Side-chain requirements of a nanobody interface with a bacterial STAS domain

The target was a STAS domain-containing protein from Betaproteobacteria, possibly a single domain of the full protein. Its sequence was: MEINQDKWSFSGDYTFNEIPIHIEQLNQTSIDNPIILDFTKLKNIDTSLLSFIFEIKRKANLSNQSVKLSKIPKNLINLASLYGVEKYLK

The site was a largely helical surface, and the binder a nanobody that started as: QVQLVESGGGLVQAGGSLRLSCAASGFTFSVWRMEWYRQAPGKEREGVAWILAFGHGTRYADSVKGRFTISRDNAKNTVYLQMNSLKPEDTAVYYCNVVRLDSNMENVRYWGQGTQVTVSA

Modelled complex:
């Protein structure tokens, strides 16, 4: 993902094969201000994107920072609804 | 109601192995991060291992790397800790926990009751 201060841009595929790289990037990233996750350029996704979003929210909560989601694609909403966690994509 | 029930603790000689289990209920198990912590007498509770939602990744405390393995079975709503090459220093009560979001979108931890592991010299 591309991080530009408060805007975290998600482009391309966020599936099982990519998640270790993104988790490592998150582990090395400080969240010192409110952030916006922008999904405008997403391509293929699976449950690994849900897992990753929840890891971002967990880390931001440790620093008392808010996380907003922008341009959430319908297939991500449908995936979250399948697992009963759609309400956490607010 | 979230419930986490650990099992598999006991007495074992140094160099031995144990496998801990944590049965979860009352929430959608697969979508939440699961963790193992431990607390030795007179010490603070410390993280041991954690596993991401769906099993997409694991991490370990330095003191247990290469000896302990965390895993999950999402069909059985169970998280495991395989503990090999046990040392007396591993003696502790072992707890599983889940970190979820509450209705205010804040982190909340739910703990099990713990299972005792005792490693004799």
């Amino acid at each position: 993902m591309e991080i530009n201060q408060d805007k975290w841009s998600f482009s391309g595929d966020y599936t099982f094969n990519e998640i270790p790289i993104h988790i490592e990037q998150l582990n090395q990233t400080s969240i010192d201000n409110p952030i916006i996750l922008d999904f405008t350029k997403l391509k293929n996704i699976d449950t690994s994107l849900l897992s990753f979003i929840f890891e971002i929210k967990r880390k931001a909560n440790l620093s008392n920072q808010s996380v907003k989601l922008s341009k959430i694609p319908k297939n991500l909403i449908n995936l979250a609804s399948l697992y009963g966690v759609e309400k956490y994509l607010k | 109601q979230v419930q986490l029930v650990e099992s598999g603790g006991g007495l074992v000689q140094a160099g031995g192995s144990l496998r801990l289990s944590c049965a979860a209920s009352g929430f959608t198990f697969s979508v939440w991060r699961m963790e193992w912590y431990r607390q030795a007498p007179g010490k603070e509770r410390e993280g041991v291992a954690w596993i991401l939602a769906f099993g997409h990744g694991t991490r370990y405390a330095d003191s247990v790397k290469g000896r302990f393995t965390i895993s999950r079975d999402n069909a059985k709503n169970t998280v495991y800790l395989q503990m090999n090459s046990l040392k007396p220093e591993d003696t502790a009560v072992y707890y599983c926990n889940v970190v979820r979001l509450d209705s205010n979108m804040e982190n909340v931890r739910y703990w099990g009751q713990g299972t005792q592991v005792t490693v004799s010299a």

Numbering runs sequentially along each chain, not by an antibody scheme. On the target, the site included hydrophobic F16, I23, F54, Y83 and Y88 alongside polar E55, K57, R58 and N61. All structures and binding effects were computed, and none was measured. Each design was compared with the baseline, the best design up to that point.

The first design combined V99->D + D102->F in CDR3, where V99 had packed against target R58 and D102 had grazed target Y88. The modelled interaction got stronger, and this became the baseline. D99 formed a salt bridge and a backbone hydrogen bond with R58, while F102 remained peripheral. Charge pairing was a plausible reason, although the substitutions came together.

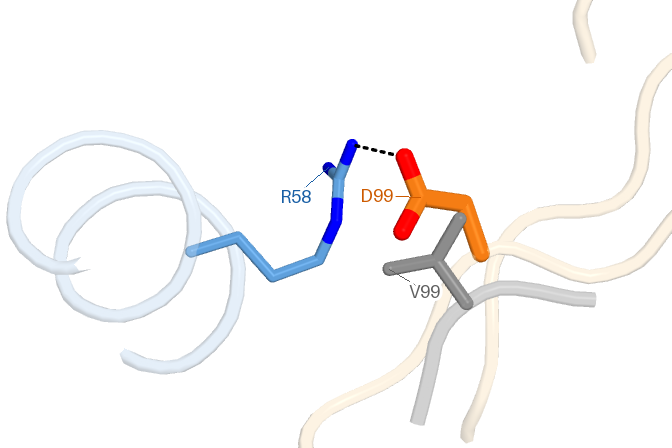
V99->D beside target R58, with the old side chain gray, the new one orange and target residues blue, as in all close-ups. Dashes in these pictures mark polar contacts in a single prediction; only those that persist from model to model count as bonds in the text.

In CDR1, V31->A shortened a side chain that rested on target Y83 and V85. Computed binding went down. Alanine only brushed these residues, suggesting that valine's extra carbons had filled useful hydrophobic space.

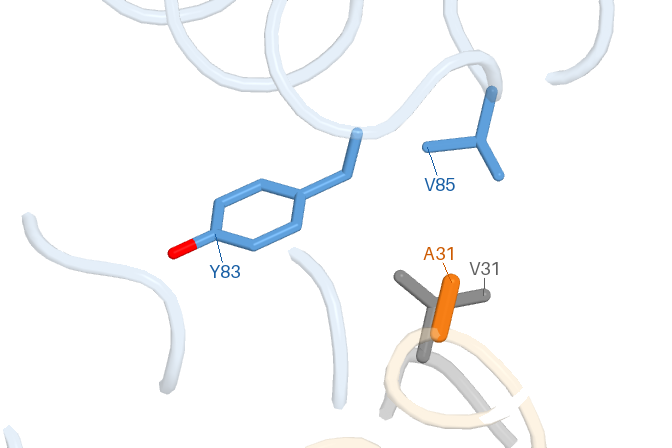
V31->A with target Y83 and V85.

L52->N + A53->W altered CDR2, where L52 lay against target I23 and E55, and A53 against target S51. The design underperformed badly in silico. No reliable pose emerged; lost hydrophobic packing, crowding by tryptophan, or both could have been responsible.

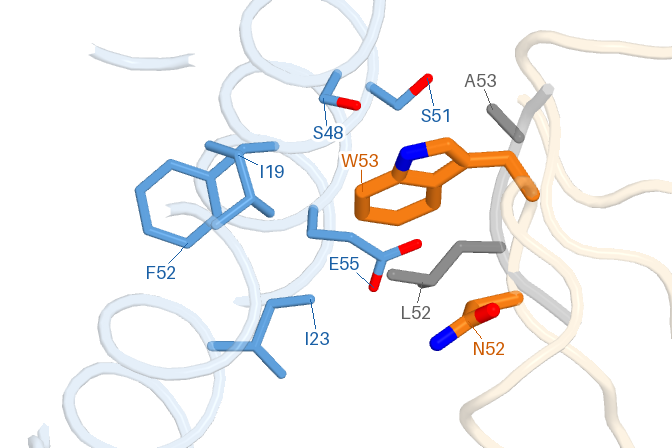
L52->N + A53->W with target I19, I23, S48, S51, F52 and E55.

L52->I changed only the branching of the side chain facing target I23 and E55. It outperformed the baseline in silico and was carried forward. Isoleucine kept the same partners, so the contacts did not explain the gain.

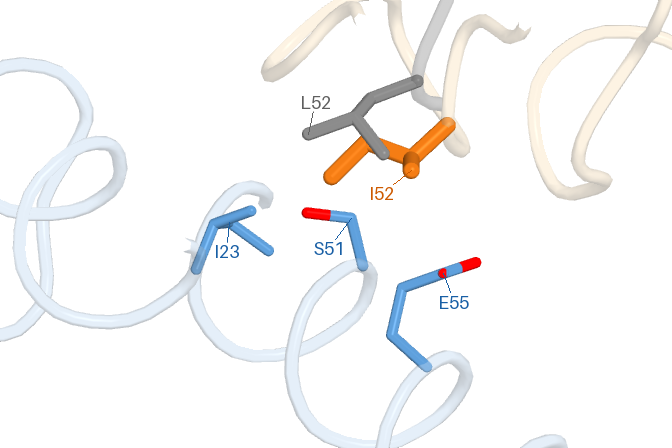
L52->I with target I23, S51 and E55.

A53->I enlarged the small CDR2 residue next to target S51. The modelled interaction got weaker. I53 reached target F16, I19, I23 and S48, but the pose shifted and binder V31 left target Y83 and V85. The added bulk apparently could not be housed here without moving the nanobody.

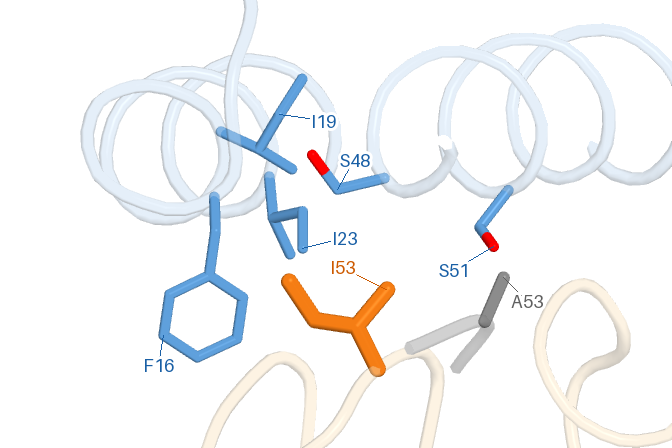
A53->I with target F16, I19, I23, S48 and S51, the old binder laid onto the new pose.

Next came F102->Y + N107->Q in CDR3. F102 had scarcely met target Y88, whereas N107 had packed and hydrogen-bonded with target N61 and R58, the latter through its backbone. Computed binding fell. Y102 gained packing on target F54, K57 and R58, but Q107 held no stable contact, perhaps because the longer side chain misplaced its amide.

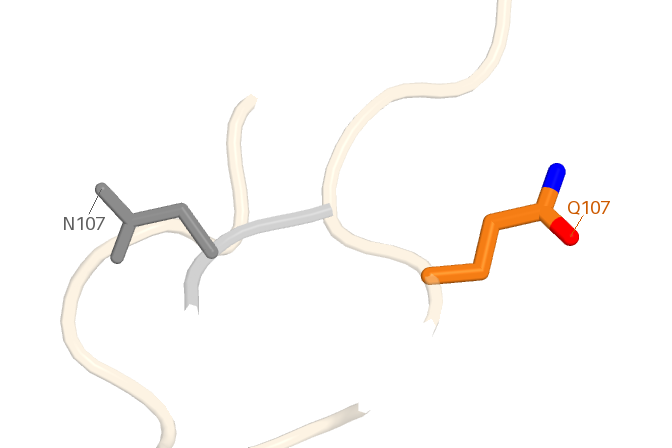
N107->Q, the old binder laid onto the new pose, with no target residue near enough to draw.

A53->E introduced a charge where alanine sat against target S51. The modelled interaction became much weaker, and no dependable pose was found. A carboxylate may have been costly to bury so near target E55.

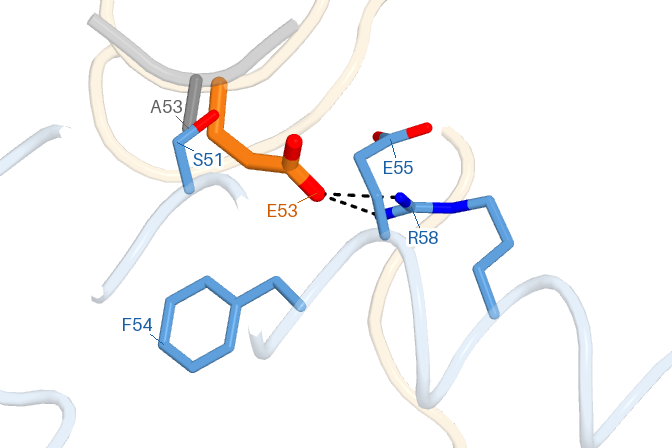
A53->E with target S51, F54, E55 and R58.

A53->I + L101->R paired the enlargement beside target S51 with replacement of a CDR3 leucine nestled among target F54, K57, R58 and Y88. This design underperformed in silico. The pose again shifted, with I53 on target F16 and I23. R101 made a backbone hydrogen bond to target N61 but gave up leucine's packing and brought positive charge near R58. Since A53->I had been unfavorable alone, arginine's share was uncertain.

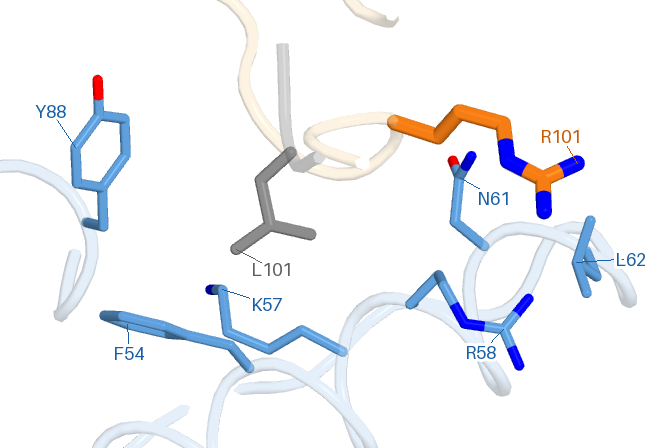
L101->R with target F54, K57, R58, N61, L62 and Y88.

T28->I + N104->Y changed two marginal residues: T28 in CDR1 skimmed target Y83, and N104 in CDR3 skimmed target K57, N61 and K90. Computed binding dropped sharply. I28 stayed marginal, Y104 found no lasting partner, and binder R100 and L101 lost contacts with target Y88. A disturbed CDR3 was one possible cause.

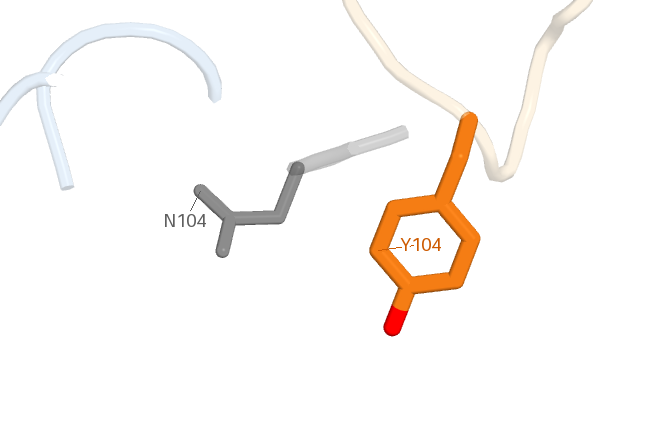
N104->Y, the old binder laid onto the new pose, with no target residue within drawing range.

R100->M + N107->T replaced CDR3 residues that hydrogen-bonded to the target, R100 to Y88 and N107 to R58 and N61. The modelled interaction weakened. Both new side chains made only glancing contact, so the missing hydrogen bonds probably mattered, though their effects could not be separated.

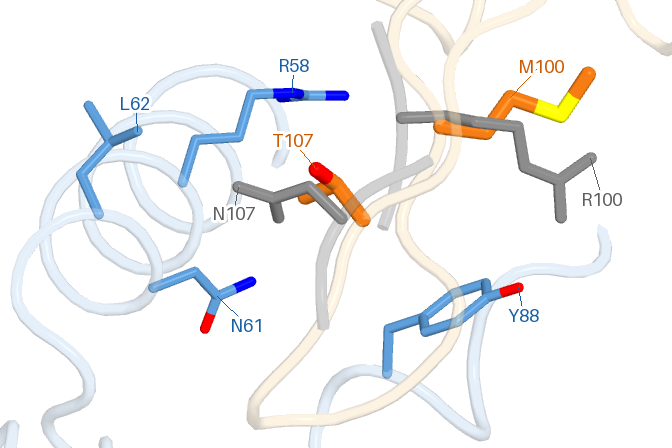
R100->M + N107->T with target R58, N61, L62 and Y88.

D99->V restored the original residue in place of the aspartate paired with target R58. Computed binding went down steeply, leaving no trustworthy pose. Although valine had been tolerated in the starting design, this isolated reversion suggested that the current baseline relied on an acidic partner for R58.

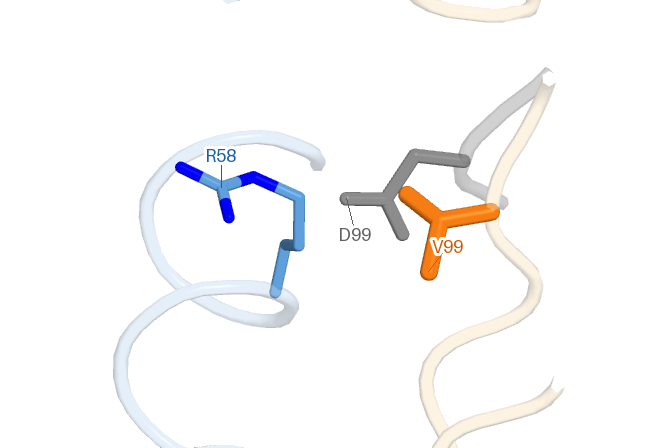
D99->V with target R58, the variant laid onto the earlier design's pose.

I52->F + M105->S changed the CDR2 residue against target I23 and E55, and a CDR3 methionine lying on target N64, Q65 and S66. The design outperformed in silico and became the baseline. Binder F52 kept the same partners, perhaps covering them more fully, while S105 only grazed target N61. Neither substitution could be credited alone. Binder D99 exchanged its salt bridge with target R58 for a backbone hydrogen bond, so the ion pair itself appeared dispensable.

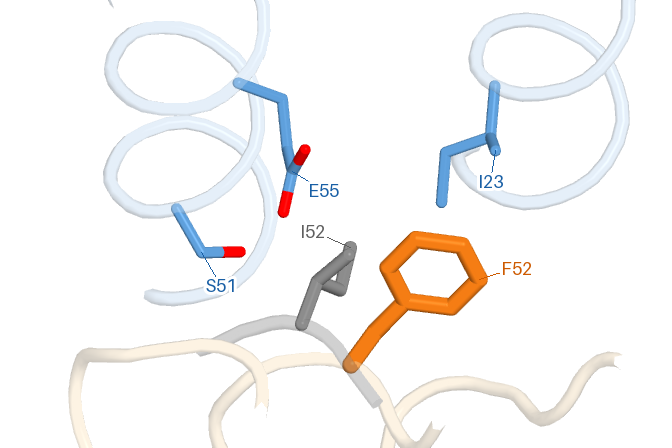
I52->F with target I23, S51 and E55.

In R100->W + N107->Q, the binder's arginine had by now only slight contact with target R58 and Y88, while its asparagine still bonded to R58 and N61. The modelled interaction got far weaker. W100 hydrogen-bonded to Y88 and Q107 to N61, but position 107 lost R58, and binder N104 lost target K87 and Y88. The new bonds seemingly could not compensate for a loosened CDR3.

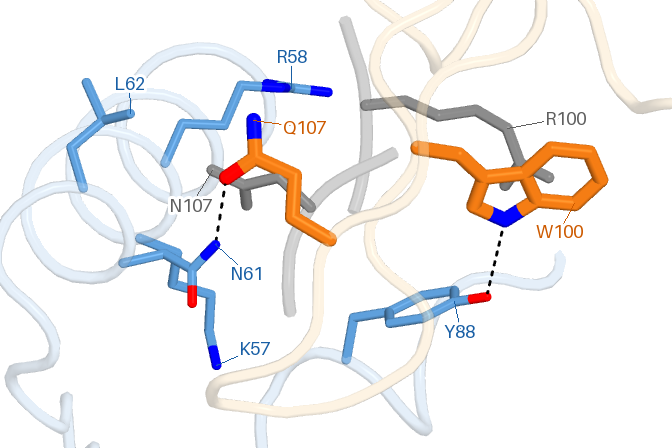
R100->W + N107->Q with target K57, R58, N61, L62 and Y88.

A53->I was tried on the new baseline, where alanine lay only loosely against target S51. Computed binding was essentially unchanged. I53 packed on target T47 and S51, while binder F54 lost target Y83 and binder H56 lost packing on target S48. The cost of bulk here appeared to depend on the surrounding residues.

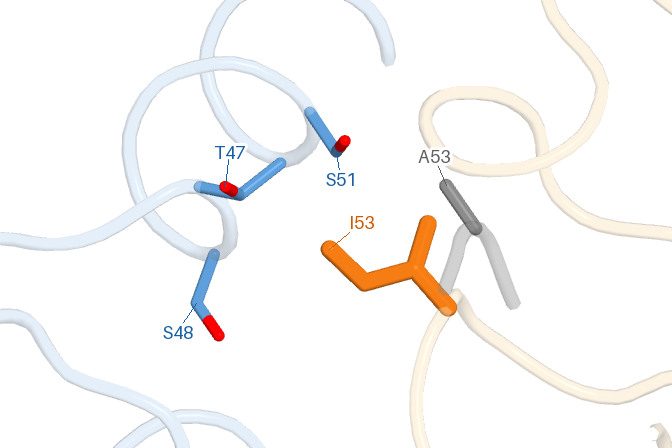
A53->I with target T47, S48 and S51.

S30->F placed a ring in CDR1 where serine had brushed target Y83. The design performed about as well as the baseline in silico and was not retained. F30 packed on Y83, but binder V31 and F54 ceased to, suggesting an exchange of contacts with no net gain.

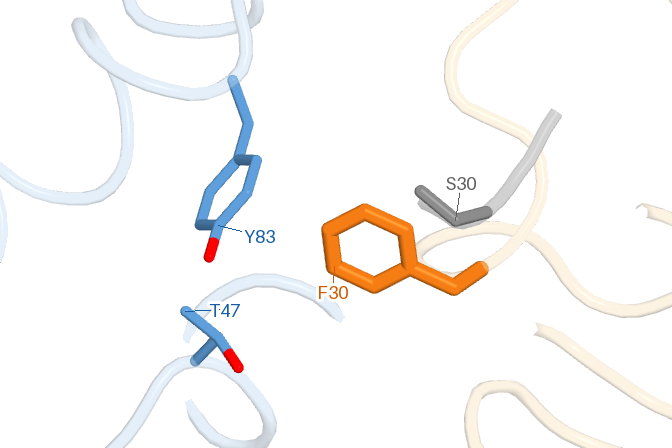
S30->F with target T47 and Y83.

F52->K + F102->H replaced two binder rings, the first packed on target I23 and E55 and the second just reaching target Y88. Computed binding fell greatly, and no credible pose was obtained. Lysine might have paired with E55 but probably suited I23 poorly; histidine's part was unresolved.

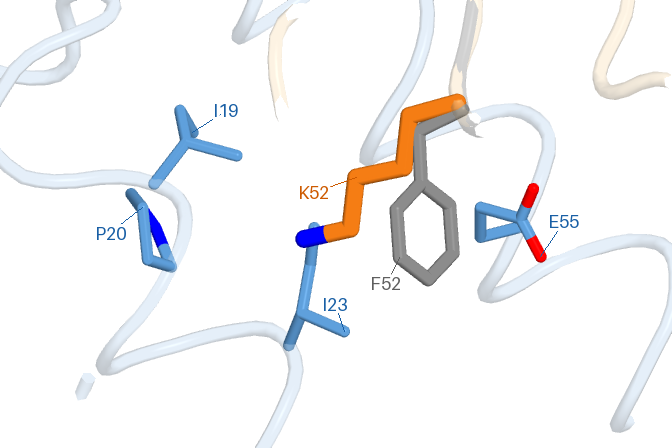
F52->K with target I19, P20, I23 and E55, the variant laid onto the earlier design's pose.

The best design overall carried L52->F + V99->D + D102->F + M105->S. It far outperformed the start in silico, with a confidently predicted interface. Its sequence was: QVQLVESGGGLVQAGGSLRLSCAASGFTFSVWRMEWYRQAPGKEREGVAWIFAFGHGTRYADSVKGRFTISRDNAKNTVYLQMNSLKPEDTAVYYCNVDRLFSNSENVRYWGQGTQVTVSA

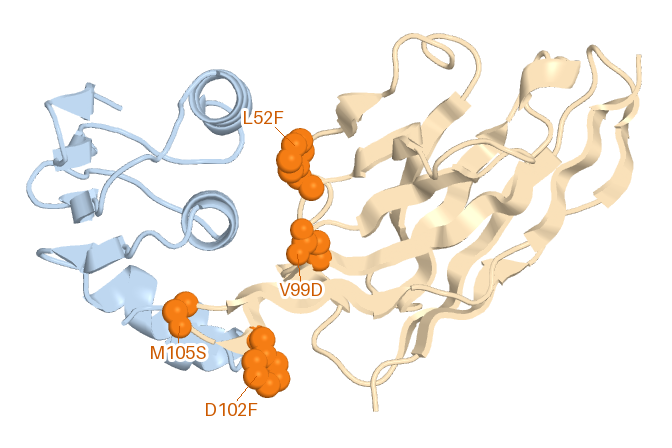
The final complex, with the target pale blue, the binder pale orange and side chains differing from the start as orange spheres.

The predictions favored hydrophobic packing flanked by well-placed polar groups. On the binder, that meant isoleucine or phenylalanine at 52 against target I23, valine rather than alanine at 31 against target Y83, and aspartate at 99 beside target R58. Leucine at 101 covered target F54 and Y88, while asparagines at 104 and 107 hydrogen-bonded along the target's K57, R58, N61, K87 and K90, although these binder positions were only varied in combination. Binder W32 on target F54 and Y88, R33 paired with target E55, and binder F54 and H56 near target T47 and S48 completed the interface but were never substituted.

Alanine sufficed at binder position 53, where extra bulk was at best neutral and negative charge strongly disfavored. The predictions also argued against designs with polar or charged residues at 52, positive charge at 101, or replacement of either CDR3 asparagine, and gave no reward for a new contact that displaced existing ones.